The surface this binder covers is a patch of helices and neighboring loops, with a mix of aromatic, aliphatic and positively charged side chains. It belongs to a SpoU-type tRNA/rRNA methyltransferase domain-containing protein from unclassified Candidatus Saccharibacteria.

Target sequence: MLYNRLVKKLRLIIHNVRSTYNVGSLLRTSDGLGVEKVYMTGYTPYPQVKNDRRLPHLQQSISRRIHKTALGAEDTVVCEHQPDIKILISKLQKSGFQVVALEQTAQAKNIIDFKLNNDTALIVGEEISGLEPEIVAMTDWQLEIPMLGQKESFNVAVAAAIALYHLRYK

Starting binder, a 71-residue miniprotein: KLKLTDDQKAIFYFLADEDKEENGGGDDDFFFFDPDDLDSVDDILDLAEKAKNPELKEFFYEFLEEIRRNQ

Modelled complex:
Amino acid sequence: MLYNRLVKKLRLIIHNVRSTYNVGSLLRTSDGLGVEKVYMTGYTPYPQVKNDRRLPHLQQSISRRIHKTALGAEDTVVCEHQPDIKILISKLQKSGFQVVALEQTAQAKNIIDFKLNNDTALIVGEEISGLEPEIVAMTDWQLEIPMLGQKESFNVAVAAAIALYHLRYK
Amino acid sequence: KLKLTDDQKAIFYFLADEDKEENGGGDDDFFFFDPDDLDSVDDILDLAEKAKNPELKEFFYEFLEEIRRNQ
């Protein structure tokens, strides 16, 4: 039961997230929930990598800011910078992952009704605009967290934590 | 239209956010700015003038120089 859930792989794709604080929070949640790999796509900030092409001052400052909320999770979670999300989605699908957008669409399933029965890569999007419709159209499923109050959405890191917890344990 | 690359957007958003964090309310407006709405050199000059963070100002001036070199 719990053992079977740990054999299904979870990956996270952080697409065009602007805030280093959100990236660090997403990494900390990923460590806690056993996300095996996290991808930073588009213009999402990412920790220092080998042969980093970014200016040394900027890569160091970005890593320091991510650390403020990641608290070391950036070193325990396997991270990869993948600039082109479309290539990444195609690669994951060919390798047997279902790719799932966390986004409110007409076709979205309520997260409570979704069962983790395959290896899954979850995409979270930009803080203001969410995911581009073109990217959503490439995904196998869309999941939503129904909003019962006056707010129309959660912060991206909060939404991802709710979704990843559900996928990991429910 | 003048467009930032994803690498340039990453730098822009980081510098705008860092200025807010370290200077107590610096360039908040840049977090909501749409970099795909840059129509002219004058737009970029306006942004450079608005930026309080010297690194953000330098970012915009380097972007202008890149445009000039590619003409």
């Amino acid at each position: 039961m719990l053992y079977n859930r740990l054999v299904k792989k979870l990956r996270l794709i952080i697409h065009n997230v602007r805030s280093t604080y959100n990236v660090g929070s997403l990494l900390r949640t990923s460590d806690g929930l056993g996300v095996e790999k996290v991808y930073m796509t588009g213009y999402t900030p990412y920790p220092q990598v080998k042969n980093d092409r970014r200016l040394p001052h900027l890569q160091q400052s970005i890593s320091r800011r991510i650390h403020k909320t990641a608290l070391g999770a950036e070193d325990t979670v396997v991270c990869e910078h993948q600039p082109d999300i479309k290539i990444l989605i195609s690669k994951l699908q060919k390798s047997g992952f279902q790719v799932v957008a966390l986004e409110q669409t007409a076709q979205a399933k309520n997260i409570i009704d979704f069962k983790l029965n395959n290896d899954t890569a979850l995409i979270v999007g930009e803080e203001i605009s969410g995911l581009e419709p073109e990217i959503v159209a490439m995904t196998d499923w869309q999941l939503e967290i129904p909003m019962l109050g006056q707010k129309e959405s959660f912060n991206v890191a909060v939404a991802a934590a709710i979704a990843l917890y559900h996928l990991r344990y429910k | 239209k003048l467009k930032l690359t994803d690498d340039q957007k990453a730098i822009f958003y980081f510098l705008a956010d860092e200025d807010k964090e370290e200077n107590g309310g610096g360039d908040d407006d840049f977090f909501f700015f749409d970099p795909d709405d840059l129509d002219s050199v004058d737009d970029i000059l306006d942004l450079a003038e608005k930026a309080k963070n010297p690194e953000l100002k330098e970012f915009f001036y380097e972007f202008l120089e890149e445009i000039r070199r590619n003409q």

All structures, and the effect of every change, are computed rather than measured. Each mutant is built from and compared with the parent sequence, meaning the best design so far. Replacements are always in the binder.

## Mutant 1

Problem: In binder helix 1, A10 rests on target Y43, F14 lies among target T20, L58, S61, I62 and R65, and E18 grazes R65. Can I make A10G, F14N and E18D without losing binding?

Solution: No, predicted binding drops sharply, and the parent sequence stays. The mutant has no reliable placement on the target. Losing the phenyl ring probably matters, though glycine may also destabilize the helix.

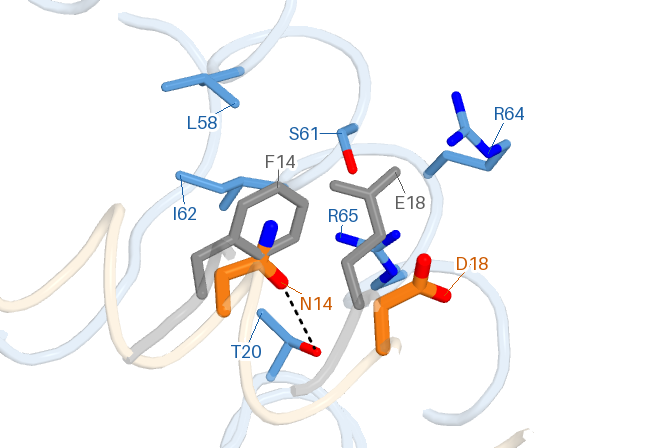
F14N and E18D near target T20, L58, S61, I62 and R65, with old side chains gray, new ones orange and target residues blue. In every panel, a dashed line is a polar contact in that particular model; a bond that most other predictions lack is treated as absent in the text.

## Mutant 2

Problem: Binder D6 touches target G42 and Y43, Y13 hydrogen-bonds to target R18 and leans on Y43, and E55 hydrogen-bonds to target H57. What do D6M, Y13D and E55N do to the interaction?

Solution: They are predicted to loosen it greatly and are dropped. No dependable complex emerges. Aspartate might attract target R18, but is probably too short to span R18 and Y43 as tyrosine does.

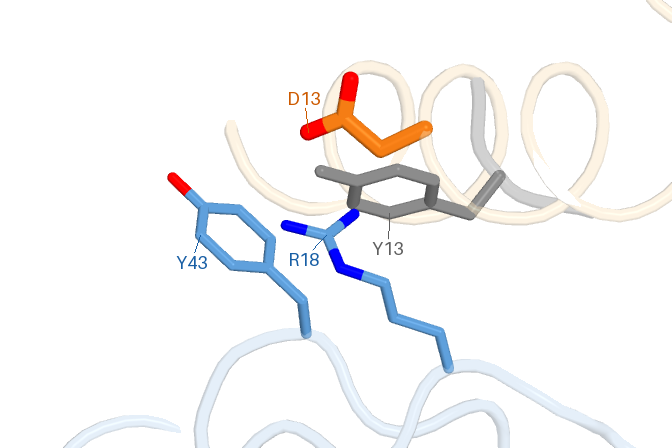
Y13D beside target R18 and Y43.

## Mutant 3

Problem: Binder D6 meets target G42 and Y43, F14 covers the patch around target L58 and I62, and E55 bonds to target H57. Is binding gained or reduced with D6L, F14E and E55L?

Solution: Greatly reduced, in the prediction, so the parent sequence stands. The new contacts are uncertain, but pressing a charged glutamate against leucine and isoleucine is a likely cost.

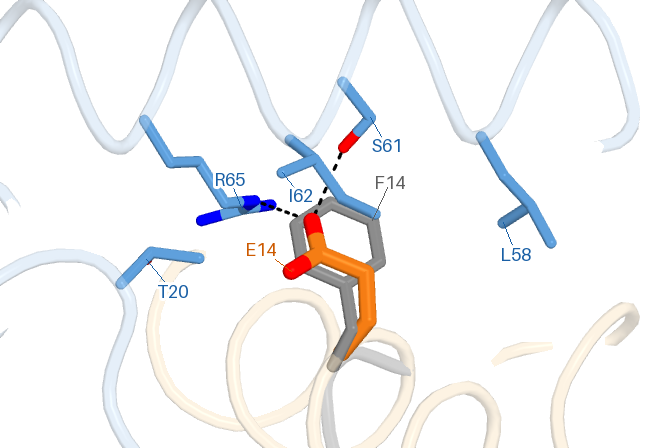
F14E among target T20, L58, S61, I62 and R65.

## Mutant 4

Problem: Binder A10 and Y13 share target Y43, Y13 also bonds to target R18, and F32 touches target I128. Do A10I, Y13Q and F32D help or hurt?

Solution: They hurt predicted binding badly and are discarded. The binder cannot be placed with confidence. Branched isoleucine may crowd the target loop, while the other replacements remove aromatic surface.

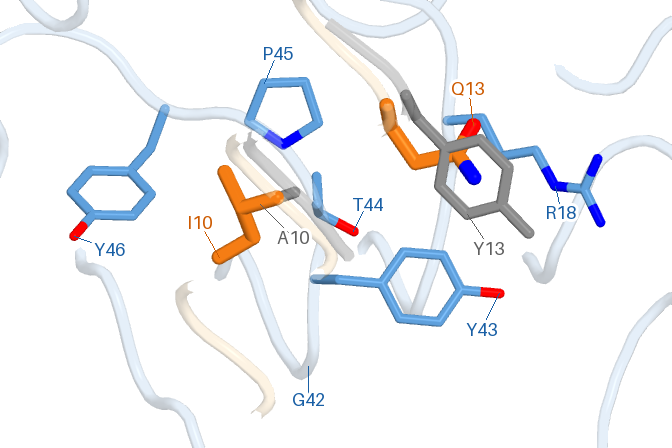
Y13Q and A10I laid onto the parent's pose, with target R18 and G42 through Y46.

## Mutant 5

Problem: Binder D6 lies against target G42 and Y43, Y13 against target R18 and Y43, and F14 against the target's L58 patch. Can I order D6F, Y13W and F14L without worrying about binding?

Solution: No, binding is expected to fall steeply, and none is kept. No trustworthy arrangement is found. Hydrophobicity alone seems insufficient: tryptophan may be too bulky, or leucine too small to replace a ring.

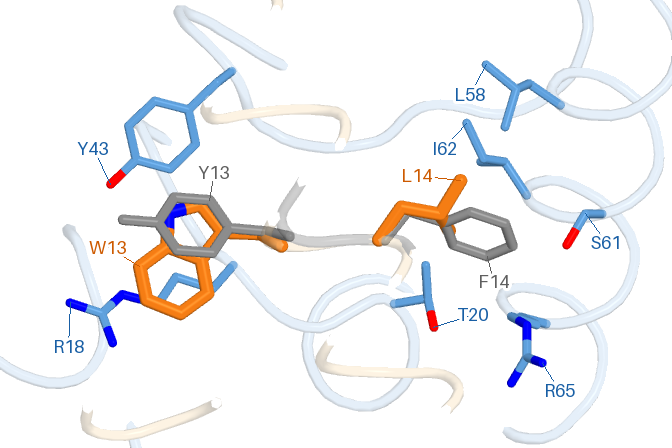
F14L and Y13W with target R18, Y43, L58, I62 and R65.

## Mutant 6

Problem: Binder A10 contacts target Y43, F14 reaches target L58, I62 and R65, and F32 meets target I128. What do A10Q, F14R and F32H do to the interaction?

Solution: They loosen the modelled interaction severely, leaving the parent sequence in place. The docking is unreliable. Arginine would bring positive charge to a partly nonpolar patch beside target R65, and glutamine may not fit where alanine does.

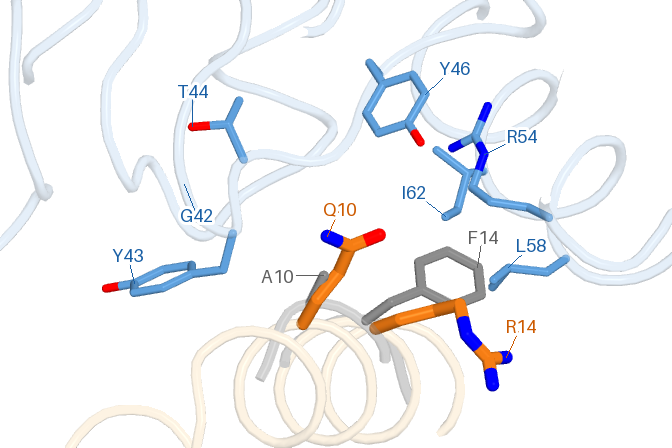
F14R and A10Q with target Y43, Y46, R54, L58 and I62.

## Mutant 7

Problem: Binder D6 touches target G42 and Y43, A10 touches Y43, and K50 in helix 3 has no lasting target contact. Is binding gained or reduced with D6N, A10S and K50R?

Solution: Gained, by prediction, and this becomes the parent sequence. Binder N6 keeps the same neighbors, and R50 stays off the target. S10 still rests on target Y43 and adds a hydrogen bond to its backbone. A hydroxyl that bonds with little added bulk is a plausible explanation, though serine is not tested alone.

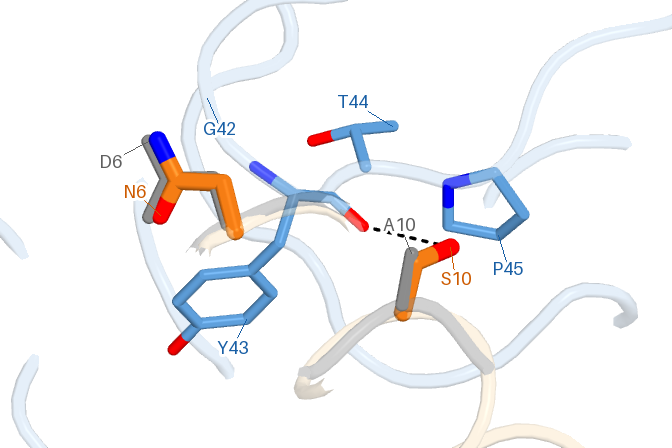
D6N and A10S against target G42, Y43, T44 and P45.

## Mutant 8

Problem: Binder N6 sits by target G42 and Y43. F31 in helix 2 lies on target R18 and S19, with a backbone hydrogen bond to R18, which binder loop residue F33 brushes. Do N6H, F31G and F33I help or hurt?

Solution: They hurt computed binding and are set aside. Binder H6 keeps its neighbors, G31 retains only the backbone bond, I33 makes no stable contact, and F14 leaves target T20. Reduced packing and a more flexible helix 2 may both contribute.

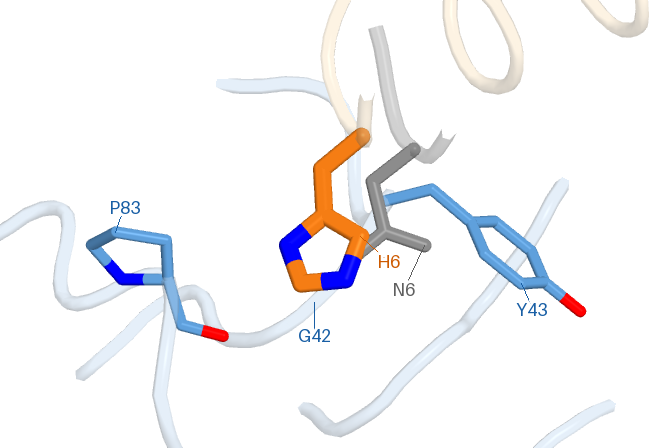
N6H near target G42, Y43 and P83.

## Mutant 9

Problem: Binder K20 in helix 1, D37 in a loop and F59 in helix 4 all lack consistent target contacts. Can I make K20Y, D37E and F59L without losing binding?

Solution: Yes, predicted binding holds about steady, though the parent sequence is retained. The binder shifts, and L59 meets target H57 and L58. Binder D7 hydrogen-bonds to target Y46, L15 reaches target L58, and D17 forms a salt bridge with target R18. Meanwhile, binder Y13 loses its bond to R18, and F31 its packing against target R18 and S19. The gains and losses may cancel.

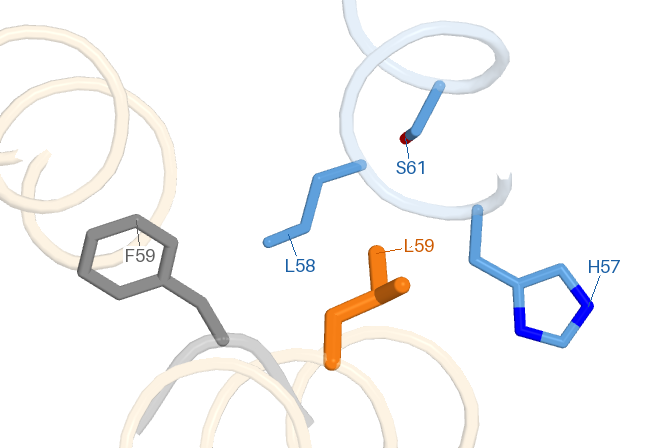
F59L with target H57, L58 and S61, the old binder laid onto the new pose.

## Mutant 10

Problem: Binder D19, F30 and F59, in helices 1, 2 and 4, have no regular partners on the target. What do D19L, F30I and F59L do to the interaction?

Solution: They tighten it in the model, giving a new parent sequence. Again the binder shifts, L59 settles against target H57 and L58, and D7 bonds to target Y46. Binder E62 now hydrogen-bonds to H57, while F14 leaves target T20 and F31 gives up its bond to target R18 and its contact with S19. Since F59L also appears in the neutral mutant 9, its companions seem to matter, perhaps indirectly, as L19 and I30 remain off the target.

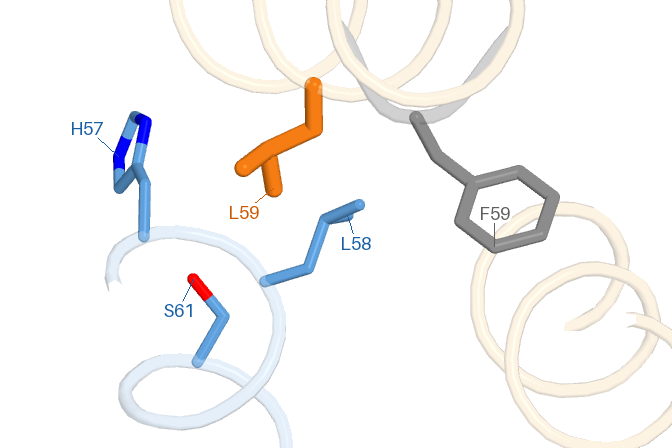
F59L beside target H57, L58 and S61, with the old binder superimposed on the new pose.

## Mutant 11

Problem: Binder D7 bonds to target Y46 and touches R54, S10 bonds to the target's Y43 backbone, and F31 now rests on target I128. Is binding gained or reduced with D7L, S10F and F31Y?

Solution: Predicted binding is heavily reduced, and the mutant is dropped. No convincing bound position remains. Neither leucine nor phenylalanine can supply the old side-chain hydrogen bonds, and a ring at position 10 probably crowds the target loop.

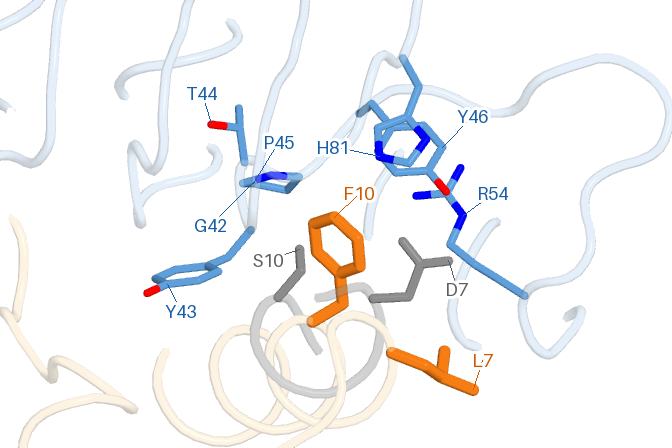
S10F and D7L with target G42 through Y46, R54 and H81.

## Mutant 12

Problem: Binder S10 sits against target Y43, I30 is off the interface, and F31 touches target I128. Do S10W, I30R and F31T help or hurt?

Solution: They hurt greatly in the prediction, so the parent sequence continues. The complex is too uncertain for its contacts to be read. Tryptophan likely overfills the space beside target Y43, consistent with the other mutants carrying large residues there.

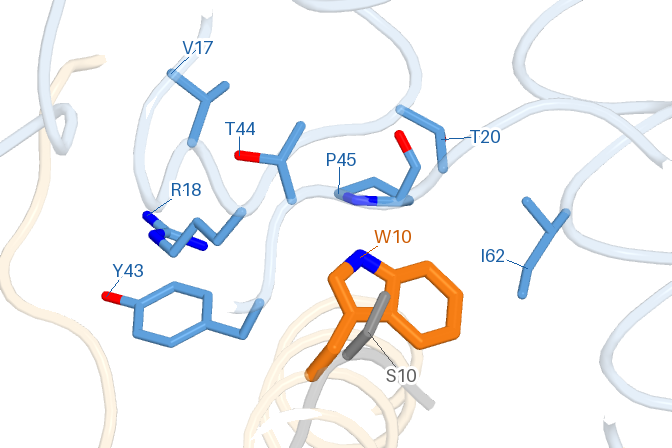
S10W with target R18, T20, Y43, T44, P45 and I62.

## Mutant 13

Problem: Binder F31 contacts target I128, while A16 in helix 1 and N70 in helix 4 hold no steady contact. Can I order A16R, F31E and N70S without worrying about binding?

Solution: Yes, binding is expected to improve, and all three enter the parent sequence. Binder E31 and S70 are off the target, and L15 gains contact with target L58. Binder R16 lands near target R18, a pairing of like charges that would normally repel. The added packing may help, but the contacts do not clearly explain the gain.

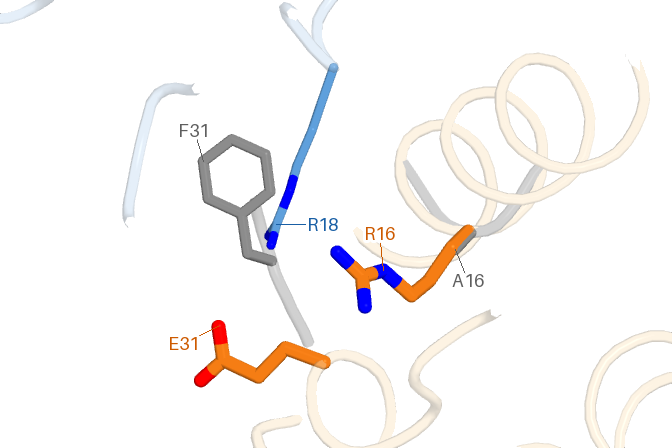
F31E and A16R with target R18, the old binder laid onto the new pose.

## Mutant 14

Problem: Along binder helix 1, I11 leans on target L58, while K20 and E22 have no stable target partner. What do I11S, K20Y and E22D do to the interaction?

Solution: They tighten the predicted interaction and are carried forward. Binder S11 only skims target L58 and I62, Y20 and D22 stay clear, and F14 gains packing against L58. A smaller residue at position 11 may let that ring settle closer, although the replacements are not separated.

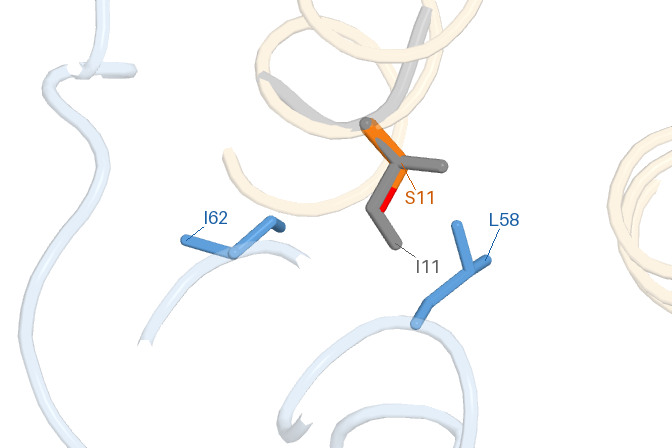
I11S next to target L58 and I62.

## Mutant 15

Problem: Binder E18 forms a salt bridge with target R65, L59 covers target H57 and L58, and E62 hydrogen-bonds to H57. Is binding gained or reduced with E18W, L59T and E62K?

Solution: Sharply reduced, as computed, and the parent sequence stays. Binder W18 merely grazes target S61 and R65, T59 keeps only target L58, and F63 loses its contact with L58. Binder K62 still bonds to target H57, so the lost salt bridge and thinner hydrophobic cover are the likelier causes.

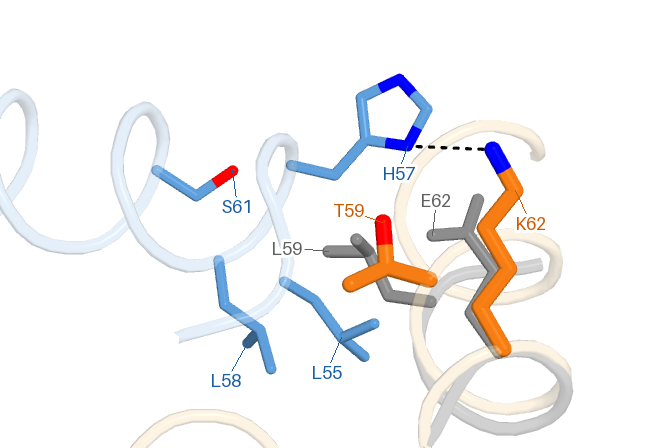
L59T and E62K with target L55, H57, L58 and S61.

## Mutant 16

Problem: Binder L15 touches target L58, L59 spans target H57 and L58, and E62 bonds to H57. Do L15V, L59V and E62I help or hurt?

Solution: They hurt modelled binding severely and are not kept. Binder V15 still reaches target L58, but V59 and F63 do not. I62 touches target L55 instead of bonding to H57. Binder F14 gains packing, and E18 hydrogen bonding, with target T20, apparently too little to offset the weaker hold of helix 4.

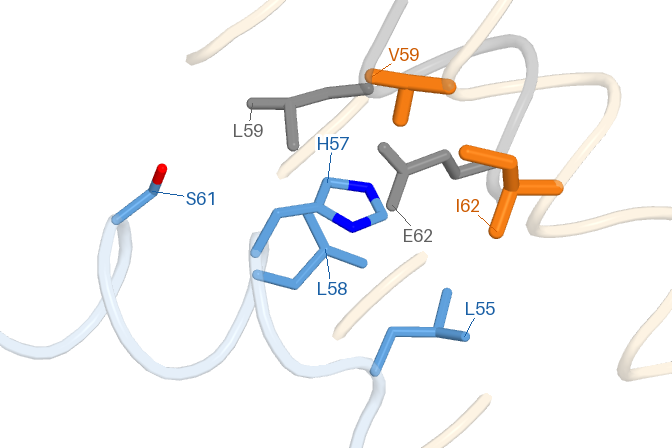
L59V and E62I with target L55, H57, L58 and S61.

## Mutant 17

Problem: Binder N6 lies against target G42 and Y43, while D46 and R50 in helix 3 are off the interface. Can I make N6D, D46A and R50F without losing binding?

Solution: No, predicted binding drops, and the parent sequence stands. Binder D6 keeps the same neighbors, and A46 and F50 remain off the target, so the contacts offer no explanation. The direction fits a preference for asparagine over aspartate, as in mutant 7, but the helix 3 replacements could equally be responsible.

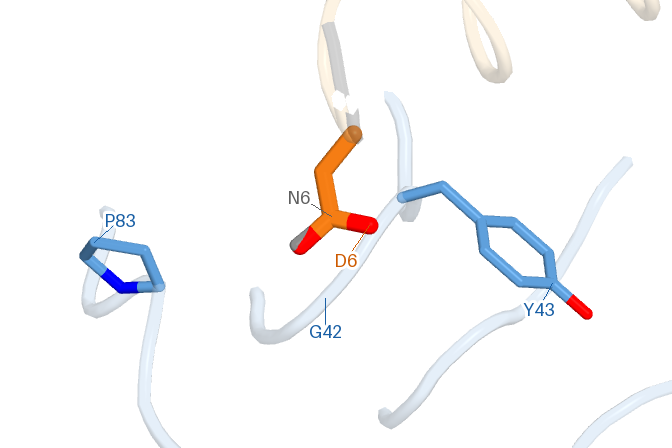
N6D near target G42, Y43 and P83.

## The resulting design

The best design is mutant 14, which also carries the replacements of mutants 7, 10 and 13. It is predicted to bind far better than the start, with a confidently modelled interface.

Final sequence: KLKLTNDQKSSFYFLRDELYEDNGGGDDDIEFFDPDDLDSVDDILDLAERAKNPELKELFYEFLEEIRRSQ

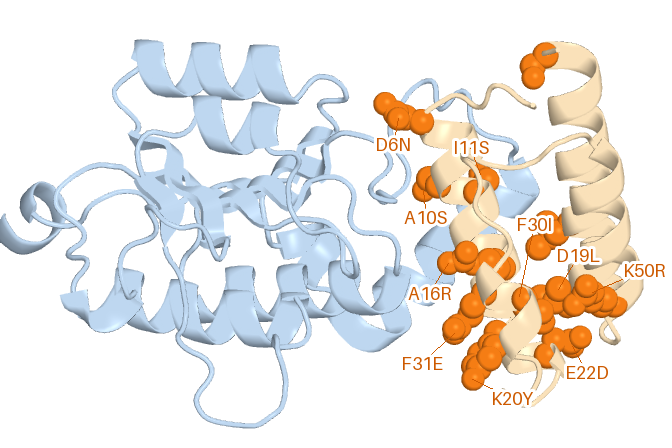
The whole final complex, with the target pale blue, the binder pale orange and side chains that differ from the start as orange spheres.

## What does this target want?

The predictions favor a close fit between binder helix 1 and the target loop from G42 to Y46. Binder N6 and K9 lie against target Y43, D7 hydrogen-bonds to target Y46, and a small serine at position 10 bonds to the Y43 backbone. Further along, they favor tyrosine at 13 across target R18 and Y43, phenylalanine at 14 against target L58, S61, I62 and R65, and glutamate at 18 paired with R65.

They also favor surrounding target L58 with hydrophobic side chains, here binder F14, L15, L59 and F63, with room for a small residue at 11. Helix 4 adds E62, hydrogen-bonded to target H57, and E66, against target L55. The ring at binder position 31 appears dispensable once the binder has shifted.

Because replacements always come in groups, the warnings are inferences. The predictions argue against glycine or bulk at position 10, against trading away Y13 or F14, even for the hydrophobic alternatives tried, and against short, branched residues at 59. Mutants that remove the polar partners of target Y46, H57 or R65 also fare poorly.